The target here is a BIG2 domain-containing protein, and the chain shown may be only one domain of it. BIG2 domains are immunoglobulin-like folds, best known from bacterial surface proteins.

Target sequence: MPDSIKTLKVGDTYDLNVVVEPSNQSKLLKYTTDQTNIVSINRDGQVTAEAQGIATVKATVGNMSDTITINVEA

The site combines strand residues (Lys30, Tyr31, Thr32, Thr33, Ile41, Asn42, Thr56, Lys58) with loop residues (Asp34, Gln35, Thr36, Asn37, Arg43, Glu50). It is mostly polar, with basic side chains at Lys30, Arg43 and Lys58. The binder is an antibody Fv, and its residues are numbered straight along each chain.

Starting design, heavy then light: VH: EVQLVESGGGLVQPGGSLRLSCAASGYTISDYQMHWVRQAPGKGLEWVGYNYLLVGDTNYNEKFKGRFTISSDKSKNTAYLQMNSLRAEDTAVYYCSRDGFGEGLDYWGQGTLVTVSS VL: DIQMTQSPSSLSASVGDRVTITCRASQAISFYLAWYQQKPGKAPKLLIYSVDDLQTGVPSRFSGSGSGTDFTLTISSLQPEDFATYYCQEHSKGLFTFGQGTKVEIK

Computed backbone of the complex, before any changes:
Amino acid sequence: MPDSIKTLKVGDTYDLNVVVEPSNQSKLLKYTTDQTNIVSINRDGQVTAEAQGIATVKATVGNMSDTITINVEA
Amino acid sequence: EVQLVESGGGLVQPGGSLRLSCAASGYTISDYQMHWVRQAPGKGLEWVGYNYLLVGDTNYNEKFKGRFTISSDKSKNTAYLQMNSLRAEDTAVYYCSRDGFGEGLDYWGQGTLVTVSS
Amino acid sequence: DIQMTQSPSSLSASVGDRVTITCRASQAISFYLAWYQQKPGKAPKLLIYSVDDLQTGVPSRFSGSGSGTDFTLTISSLQPEDFATYYCQEHSKGLFTFGQGTKVEIK
């Protein structure tokens, strides 16, 4: 599993572009984060960098998940 | 089998201090936010704050800033709530609870009662 | 700061009834909304997170809906074990705010 780290600046947006297979399960995709004060994520997988810090974003389909670390700089 | 156990509650006089502990087992405390939530007798839930050691973040309900301090000790897998300058209105059951990685407060301790009375 | 207001504060219902509890946020919170059940003398229990996702082990008669500022918990057919107090809770922007609670009592 590749480690994923993405660096953003406050105010940036970033599309995660998570691919779900089989593709008919894409509407089951859900996003969470451990730090809603650092990043926000909409239902389409667009991350918005809200404040300086580090947050982990988790994408989940059923019992399967993957994570990415978002590093937000001022 | 995640378990959270609060301790350290008891009777304390107004103006006094008390430190509550939340011992965690079944996971590493530094990897998740650890929250404190209180409930006065017959009242609703009130969020106190959290500590998140992984990223060095601590955040408080503004109501408690300056009097309450949240911390954690990774070597003991234990979170703490230090309460100072206690008042009668701080009488409550205090819970610790884990944030399930942005999926809500998924595990709760049994609570520990703090009574602030003369 | 975000304020959460639940309606009603209490209700009486019979086993088998459909029960609806609402929660309103003072500003938009996206999908950062959870529901908890609490029985007397017990810690709260997470029922629903992210507006409409059931926590593991929660019966399917519980459901959540809503968006923006208006959110609903529904119990489709009330059971004897569902008489409890229910709380909504937002967790946007690093703050965690509970609604005042809704007590569901037997009629």

All structures and binding outcomes here are computed; nothing has been measured.

At the start, heavy Gln33, Tyr52 and Asp57 face target Asp34 and Gln35, while heavy Phe101 and Glu103 reach Thr32 and Lys58. The light chain covers Lys30, Thr36 and the Ile41 to Arg43 stretch. Each mutant below is built on the incumbent, the best design so far.

## Trial 1: heavy Y50D, light G94M

Heavy Tyr50, in CDR-H2, only grazes target Gln35 and Asn37. Light Gly94, in CDR-L3, makes a backbone hydrogen bond to target Thr36.

So, the Y50D/G94M mutant versus the incumbent: it is predicted to bind weaker, and the incumbent stays. The model cannot place either new side chain with confidence. Swapping glycine for bulky methionine may disturb the Thr36 contact, but the two mutations can't be separated.

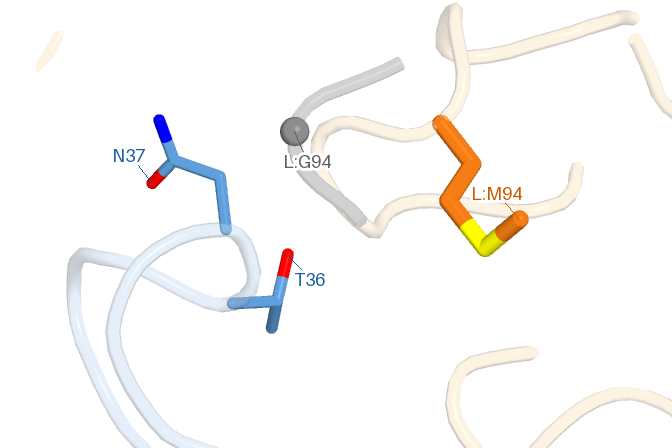
Light G94M laid onto the earlier design's pose, near target Thr36 and Asn37, with the old side chain gray, the new one orange and the target blue. These views use one predicted model apiece and draw its polar contacts as dashes; the text goes by what most predictions agree on, which may be fewer bonds.

## Trial 2: heavy Y52R, light Y32K

Heavy Tyr52, in CDR-H2, hydrogen-bonds to target Asp34 and lies against Asp34 and Gln35. Light Tyr32, in CDR-L1, rests on target Thr36 and hydrogen-bonds to the backbone of Ile41.

According to the prediction, Y52R with Y32K makes the binder worse at holding the target, so the incumbent is kept. Neither new residue gets a reliable placement. Both mutations swap an aromatic ring for a flexible, positively charged chain, which probably costs packing, though the blame can't be divided.

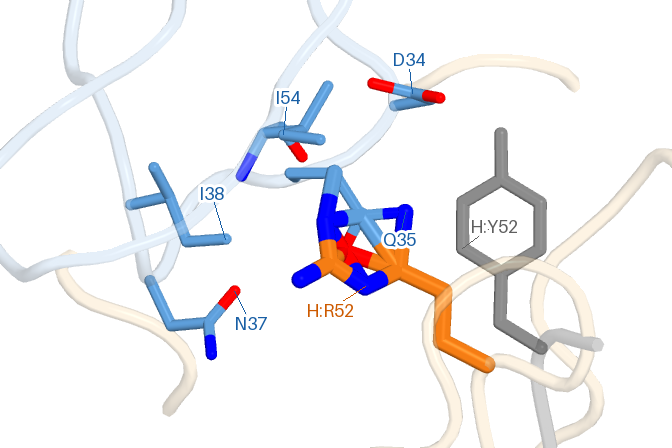
Heavy Y52R beside target Asp34, Gln35, Asn37, Ile38 and Ile54.

## Trial 3: heavy D57T, light Q55E

Heavy Asp57, in CDR-H2, hydrogen-bonds to target Gln35. Light Gln55, in CDR-L2, has no lasting contact with the target.

The D57T/Q55E pair renders the binder neither more nor less potent at binding the target, by prediction. The incumbent stays. Thr57 just brushes Gln35, Glu55 remains uninvolved, and heavy Gln33 also loses its hydrogen bond to Gln35. These polar contacts to Gln35 may therefore be worth little here.

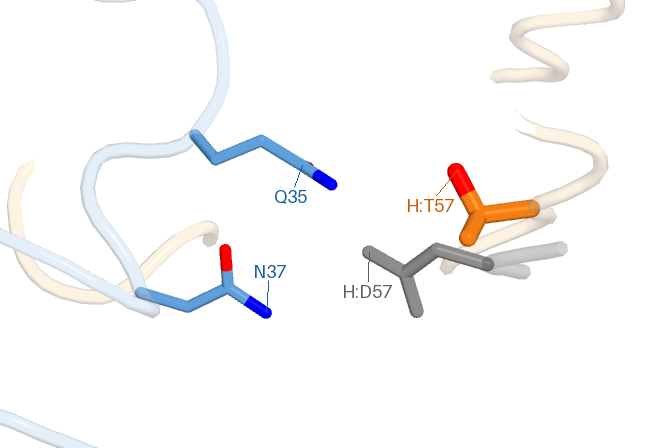
Heavy D57T beside target Gln35 and Asn37.

## Trial 4: heavy Y52A, light Y32F

The two tyrosines from trial 2 change again. Heavy Tyr52 bonds to and lies against target Asp34, and also covers Gln35; light Tyr32 touches Thr36 and the backbone of Ile41.

So, the Y52A/Y32F mutant versus the incumbent: weaker binding is predicted, and the incumbent holds its place. Again the model offers no dependable position for either new side chain. Alanine removes both the ring and the hydroxyl at heavy 52, while phenylalanine removes only the hydroxyl at light 32. Either loss could matter.

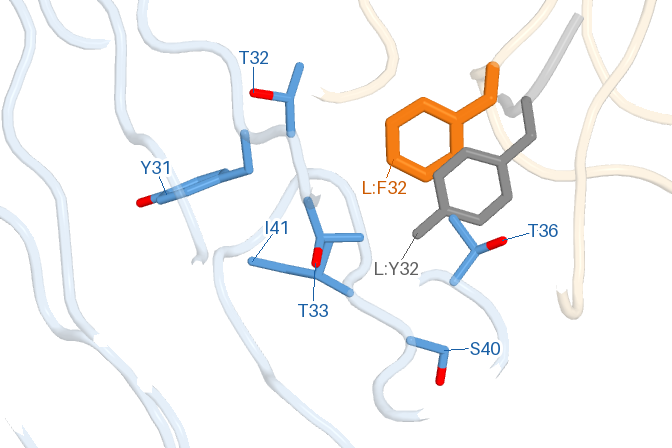
Light Y32F beside target Tyr31, Thr32, Thr33, Thr36, Ser40 and Ile41.

## Trial 5: heavy G100Y, light S50L

Heavy Gly100, in CDR-H3, has no lasting target contact. Light Ser50, in CDR-L2, only skims target Arg43.

According to the prediction, G100Y with S50L makes the binder better at holding the target, and this mutant becomes the incumbent. Light Leu50 now lies against target Lys30 and Thr32 and makes a backbone hydrogen bond to Lys30, while heavy Tyr100 merely grazes Lys58. Heavy Val55 gains packing on Gln35, heavy Phe101 on Thr32 and light Phe31 on Lys30. In exchange, heavy Gln33 and Asp57 lose their bonds to Gln35, and Phe101 loses its backbone bond to Thr32. Leucine's larger nonpolar surface is a plausible source of the gain, but the pair shares the credit.

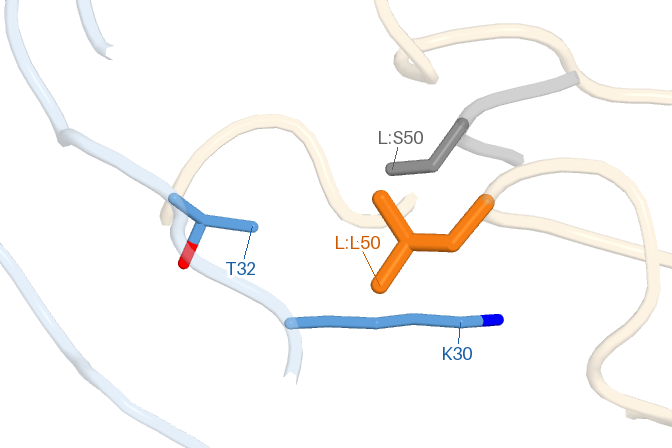
Light S50L beside target Lys30 and Thr32.

## Trial 6: light F31Y, light H91N

Light Phe31, in CDR-L1, lies against target Lys30, Tyr31 and Arg43. Light His91, in CDR-L3, rests on target Thr36.

The F31Y/H91N pair renders the binder more potent at binding the target, according to the model, and is the new incumbent. Light Tyr31 keeps its predecessor's packing and adds a hydrogen bond to the backbone of target Tyr31. Light Asn91 still covers Thr36 and now hydrogen-bonds to it. Light Tyr32 shifts its bond from the backbone of Thr33 to that of Tyr31, light Asp53 packs against Lys30, and light Lys93 drops its backbone bond to Thr36. Both mutations add polar contacts to a polar surface, which may be why they help together.

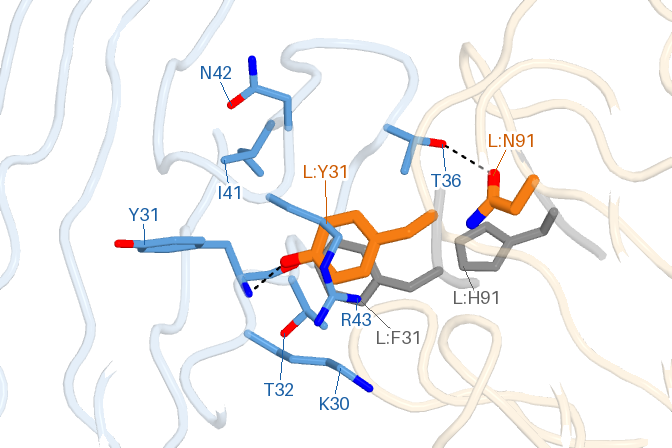
Light F31Y and H91N beside target Lys30, Tyr31, Thr32, Thr36, Ile41, Asn42 and Arg43.

## Trial 7: light S30D, light N91G

Light Ser30, in CDR-L1, hydrogen-bonds to the backbone of target Ile41. Light Asn91 bonds to and packs against Thr36.

So, the S30D/N91G mutant versus the incumbent: the mutant is predicted to bind weaker, and the incumbent remains. Asp30 forms a salt bridge with target Arg43, as opposite charges allow, but Gly91 only skims Thr36. Light Tyr32 moves its bond back to Thr33, and light Lys93 regains its backbone bond to Thr36. Glycine has no side chain to replace asparagine's contacts, so the new salt bridge may not cover that loss.

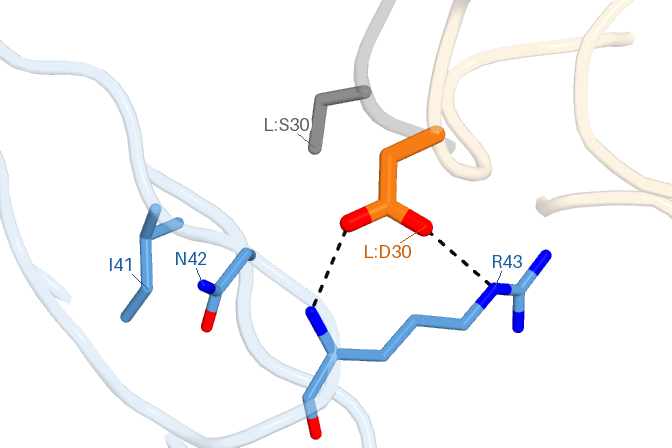
Light S30D beside target Ile41, Asn42 and Arg43.

## Trial 8: heavy D57E, light G94P

In the incumbent, heavy Asp57 hydrogen-bonds to target Asn37. Light Gly94 still makes its backbone bond to Thr36.

According to the prediction, D57E with G94P makes the binder far worse at holding the target, so the incumbent stays. Glu57 only grazes Gln35 and Asn37, Pro94 loses the bond to Thr36, and heavy Tyr52 no longer packs against Gln35. Proline is much more rigid than glycine, which may spoil the loop's fit, though D57E could contribute.

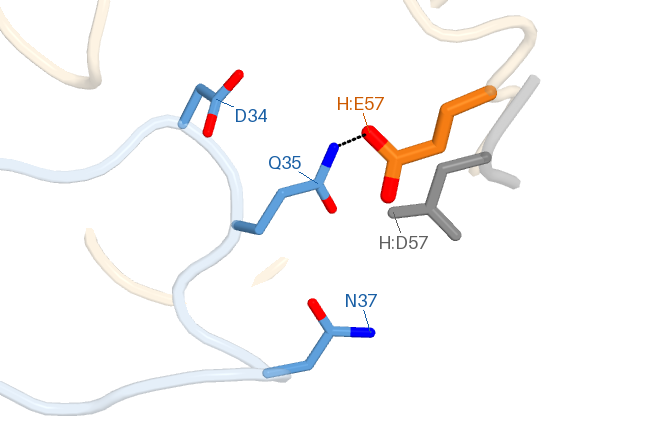
Heavy D57E beside target Asp34, Gln35 and Asn37.

## Trial 9: heavy F101V, light L50F

Heavy Phe101, in CDR-H3, packs against target Thr32, Thr33, Asp34, Thr56 and Lys58. Light Leu50 covers Lys30 and Thr32 and holds a backbone bond to Lys30.

The F101V/L50F pair renders the binder far less potent at binding the target, by prediction, and the incumbent is unchanged. Neither new side chain can be placed reliably. Valine is smaller and lacks the ring, so it probably can't cover the same surface, but L50F may share the blame.

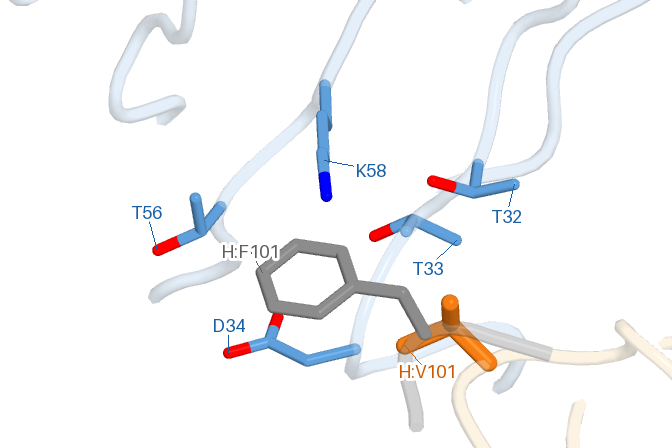
Heavy F101V beside target Thr32, Thr33, Asp34, Thr56 and Lys58.

## Trial 10: light L50F, light S92Y

L50F returns with a different partner. Light Leu50 packs against target Lys30 and Thr32 with a backbone bond to Lys30, and light Ser92, in CDR-L3, just brushes Thr36.

So, the L50F/S92Y mutant versus the incumbent: far weaker binding is predicted, and the incumbent stays. Phe50 keeps all of Leu50's listed contacts, and Tyr92 only grazes Thr36 and Ser40. Light Lys93 even gains a salt bridge with target Glu50. Meanwhile light Ser30 loses its bond to Ile41, and light Tyr32 and Asn91 lose their packing on Thr36. Added aromatic bulk may push neighbors away, but the contacts don't fully explain so large a drop.

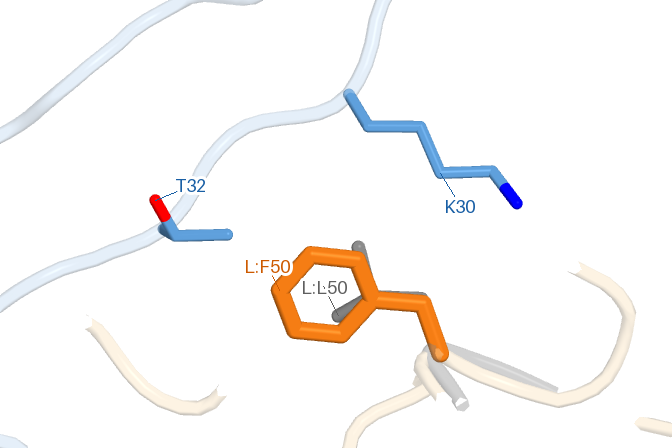
Light L50F beside target Lys30 and Thr32.

## Trial 11: light Y31N, light Y32N

Light Tyr31 packs against target Lys30, Tyr31 and Arg43 and bonds to the backbone of Tyr31. Light Tyr32 bonds to that same backbone and covers Thr32 and Thr36.

According to the prediction, Y31N with Y32N makes the binder worse at holding the target, and the incumbent is kept. Both asparagines make only glancing contacts, and light Asp53 loses its packing on Lys30. Small polar side chains probably can't replace the surface of two rings.

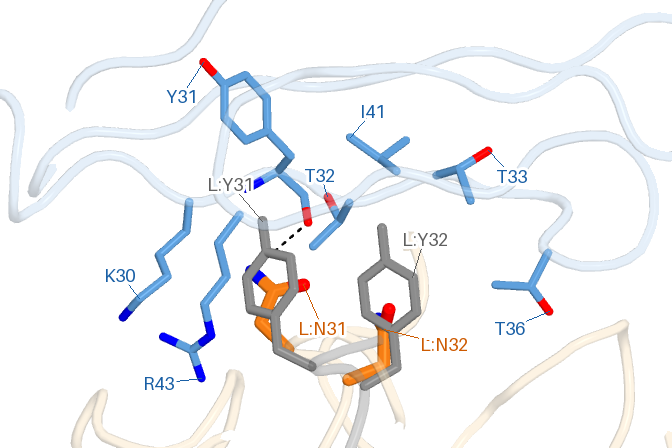
Light Y31N and Y32N beside target Lys30, Tyr31, Thr32, Thr33, Thr36, Ile41 and Arg43.

## Trial 12: heavy Y52N, heavy V55L

Heavy Tyr52 bonds to target Asp34 and packs against Asp34 and Gln35. Heavy Val55, also in CDR-H2, packs against Gln35.

The Y52N/V55L pair renders the binder far less potent at binding the target, the model predicts, so the incumbent stays. Asn52 only skims Asp34 and Gln35, while Leu55 keeps the packing on Gln35. Heavy Asp57 swaps its bond to Asn37 for one to Gln35. The loss of tyrosine's ring is the likelier cause, though V55L isn't cleared.

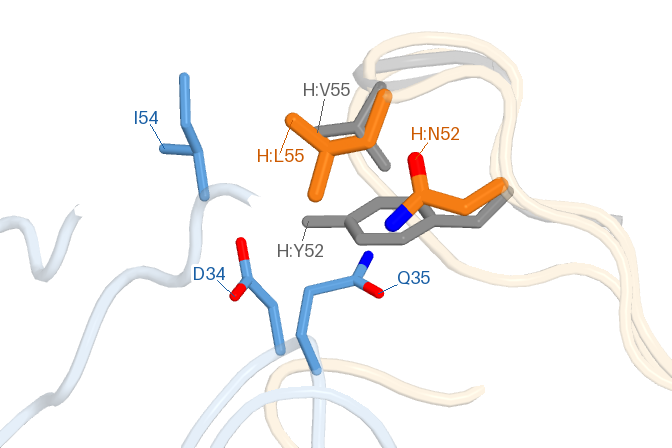
Heavy Y52N and V55L beside target Asp34, Gln35 and Ile54.

## Trial 13: light Y31F, light L50S

Light Tyr31 packs against target Lys30, Tyr31 and Arg43 and bonds to the backbone of Tyr31. Light Leu50 packs against Lys30 and Thr32, with a backbone bond to Lys30.

So, the Y31F/L50S mutant versus the incumbent: it is predicted to bind weaker, and the incumbent remains. Phe31 keeps the packing but loses the hydrogen bond, and Ser50 keeps the backbone bond but loses the packing. Light Asp53 also stops packing against Lys30. A missing hydroxyl and a smaller side chain both fit the result.

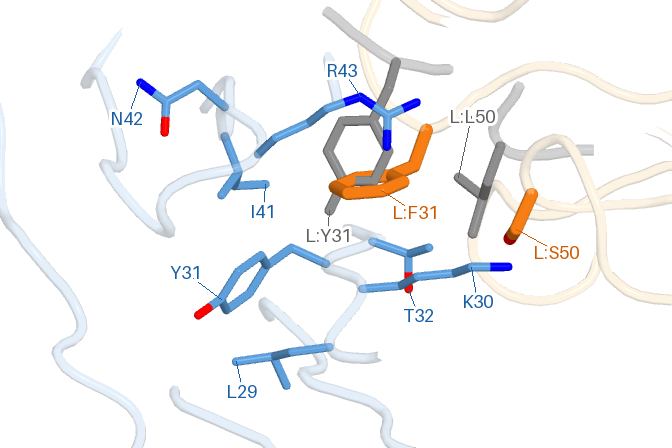
Light Y31F and L50S beside target Leu29, Lys30, Tyr31, Thr32, Ile41, Asn42 and Arg43.

## Trial 14: light Y32Q, light S92T

Light Tyr32 bonds to the backbone of target Tyr31 and packs against Thr32 and Thr36. Light Ser92 only grazes Thr36.

According to the prediction, Y32Q with S92T makes the binder worse at holding the target, and the incumbent stays. Gln32 merely brushes Thr36, Thr92 has no lasting contact, and neighboring light Tyr31 loses its bond to target Tyr31. Losing contacts at both tyrosines probably matters more than the change at 92.

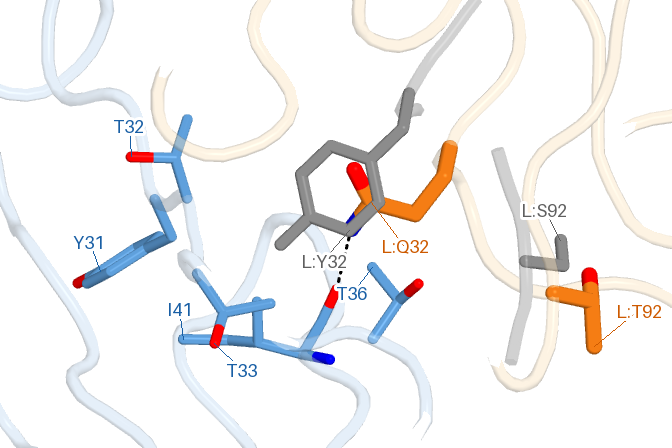
Light Y32Q and S92T beside target Tyr31, Thr32, Thr33, Thr36 and Ile41.

## Trial 15: light Y31F, light N91R

Light Tyr31 has the same packing and backbone bond as in trial 13. Light Asn91 bonds to and packs against target Thr36.

The Y31F/N91R pair renders the binder far less potent at binding the target, in the model's view, so the incumbent is unchanged. Phe31 moves onto Ile41, Asn42 and Arg43, Arg91 only skims Thr36, and heavy Asp57 loses its bond to Asn37. Arginine is larger and charged, so it probably fits poorly where asparagine sat, with Y31F perhaps adding to the loss.

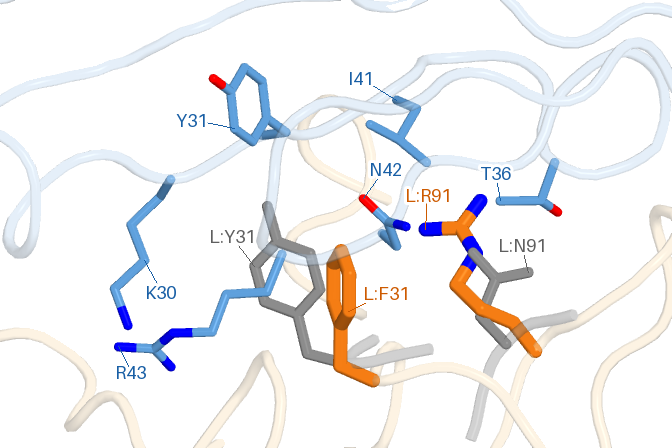
Light Y31F and N91R beside target Lys30, Tyr31, Thr36, Ile41, Asn42 and Arg43.

## Trial 16: heavy G102T, light Y32I

Heavy Gly102, in CDR-H3, only grazes target Thr33. Light Tyr32 bonds to the backbone of Tyr31 and packs against Thr32 and Thr36.

So, the G102T/Y32I mutant versus the incumbent: the mutant is predicted to bind tighter, and it becomes the incumbent. Heavy Thr102 packs against Thr33 and pairs with it backbone to backbone, and heavy Phe101 regains its backbone bond to Thr32. Light Ile32 barely meets Tyr31, light Tyr31 gives up its packing on Lys30 and Tyr31, and light Leu50 loses its backbone bond to Lys30. The new heavy-chain contacts probably outweigh these losses; whether Ile32 helps or is just tolerated is unclear.

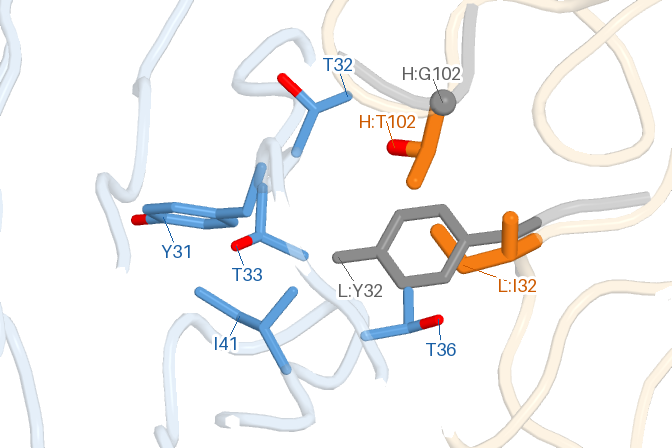
Light Y32I and heavy G102T beside target Tyr31, Thr32, Thr33, Thr36 and Ile41.

## The final design

The last incumbent is the overall best, and it is predicted to bind far better than the start. It carries heavy G100Y and G102T with light F31Y, Y32I, S50L and H91N.

Final design, heavy then light: VH: EVQLVESGGGLVQPGGSLRLSCAASGYTISDYQMHWVRQAPGKGLEWVGYNYLLVGDTNYNEKFKGRFTISSDKSKNTAYLQMNSLRAEDTAVYYCSRDYFTEGLDYWGQGTLVTVSS VL: DIQMTQSPSSLSASVGDRVTITCRASQAISYILAWYQQKPGKAPKLLIYLVDDLQTGVPSRFSGSGSGTDFTLTISSLQPEDFATYYCQENSKGLFTFGQGTKVEIK

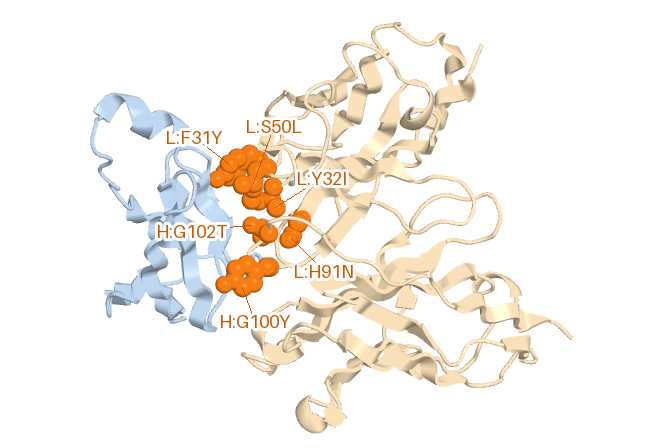
The whole final complex, with the target pale blue, the binder pale orange and the side chains that differ from the start as orange spheres.

## What this target wants from a binder

On the heavy chain, the predictions favor an aromatic residue at 101 to cover Thr32 through Lys58, and tyrosine at 52 for Asp34 and Gln35. Arginine, alanine and asparagine at 52 all sit in weaker mutants, though always with a second mutation. Threonine at 102 looks useful beside Thr33. Position 57 seems more forgiving: threonine there came out neutral in the starting design.

On the light chain, position 50 wants a mid-sized nonpolar side chain. Leucine is favored over serine, and both mutants with phenylalanine fall far behind. Position 31 favors tyrosine, which offers a ring plus a hydroxyl, and 91 favors asparagine against Thr36 over glycine or arginine. Keep glycine at 94, since methionine and proline both appear in losing mutants. Position 32 is the puzzle: lysine, phenylalanine, asparagine and glutamine all accompany losses, yet isoleucine is in the best design, so its own effect remains open.

Acidic residues suit the basic patches: light Asp52 and Asp53 pair with Lys30, Asp52 also with Arg43, and heavy Glu103 with Lys58. An extra salt bridge is no guarantee, as S30D with N91G shows. Above all, avoid trading well-packed side chains for small polar ones, or forcing bulk into light 50. Since every mutant carries two mutations, test these preferences one at a time before leaning on them.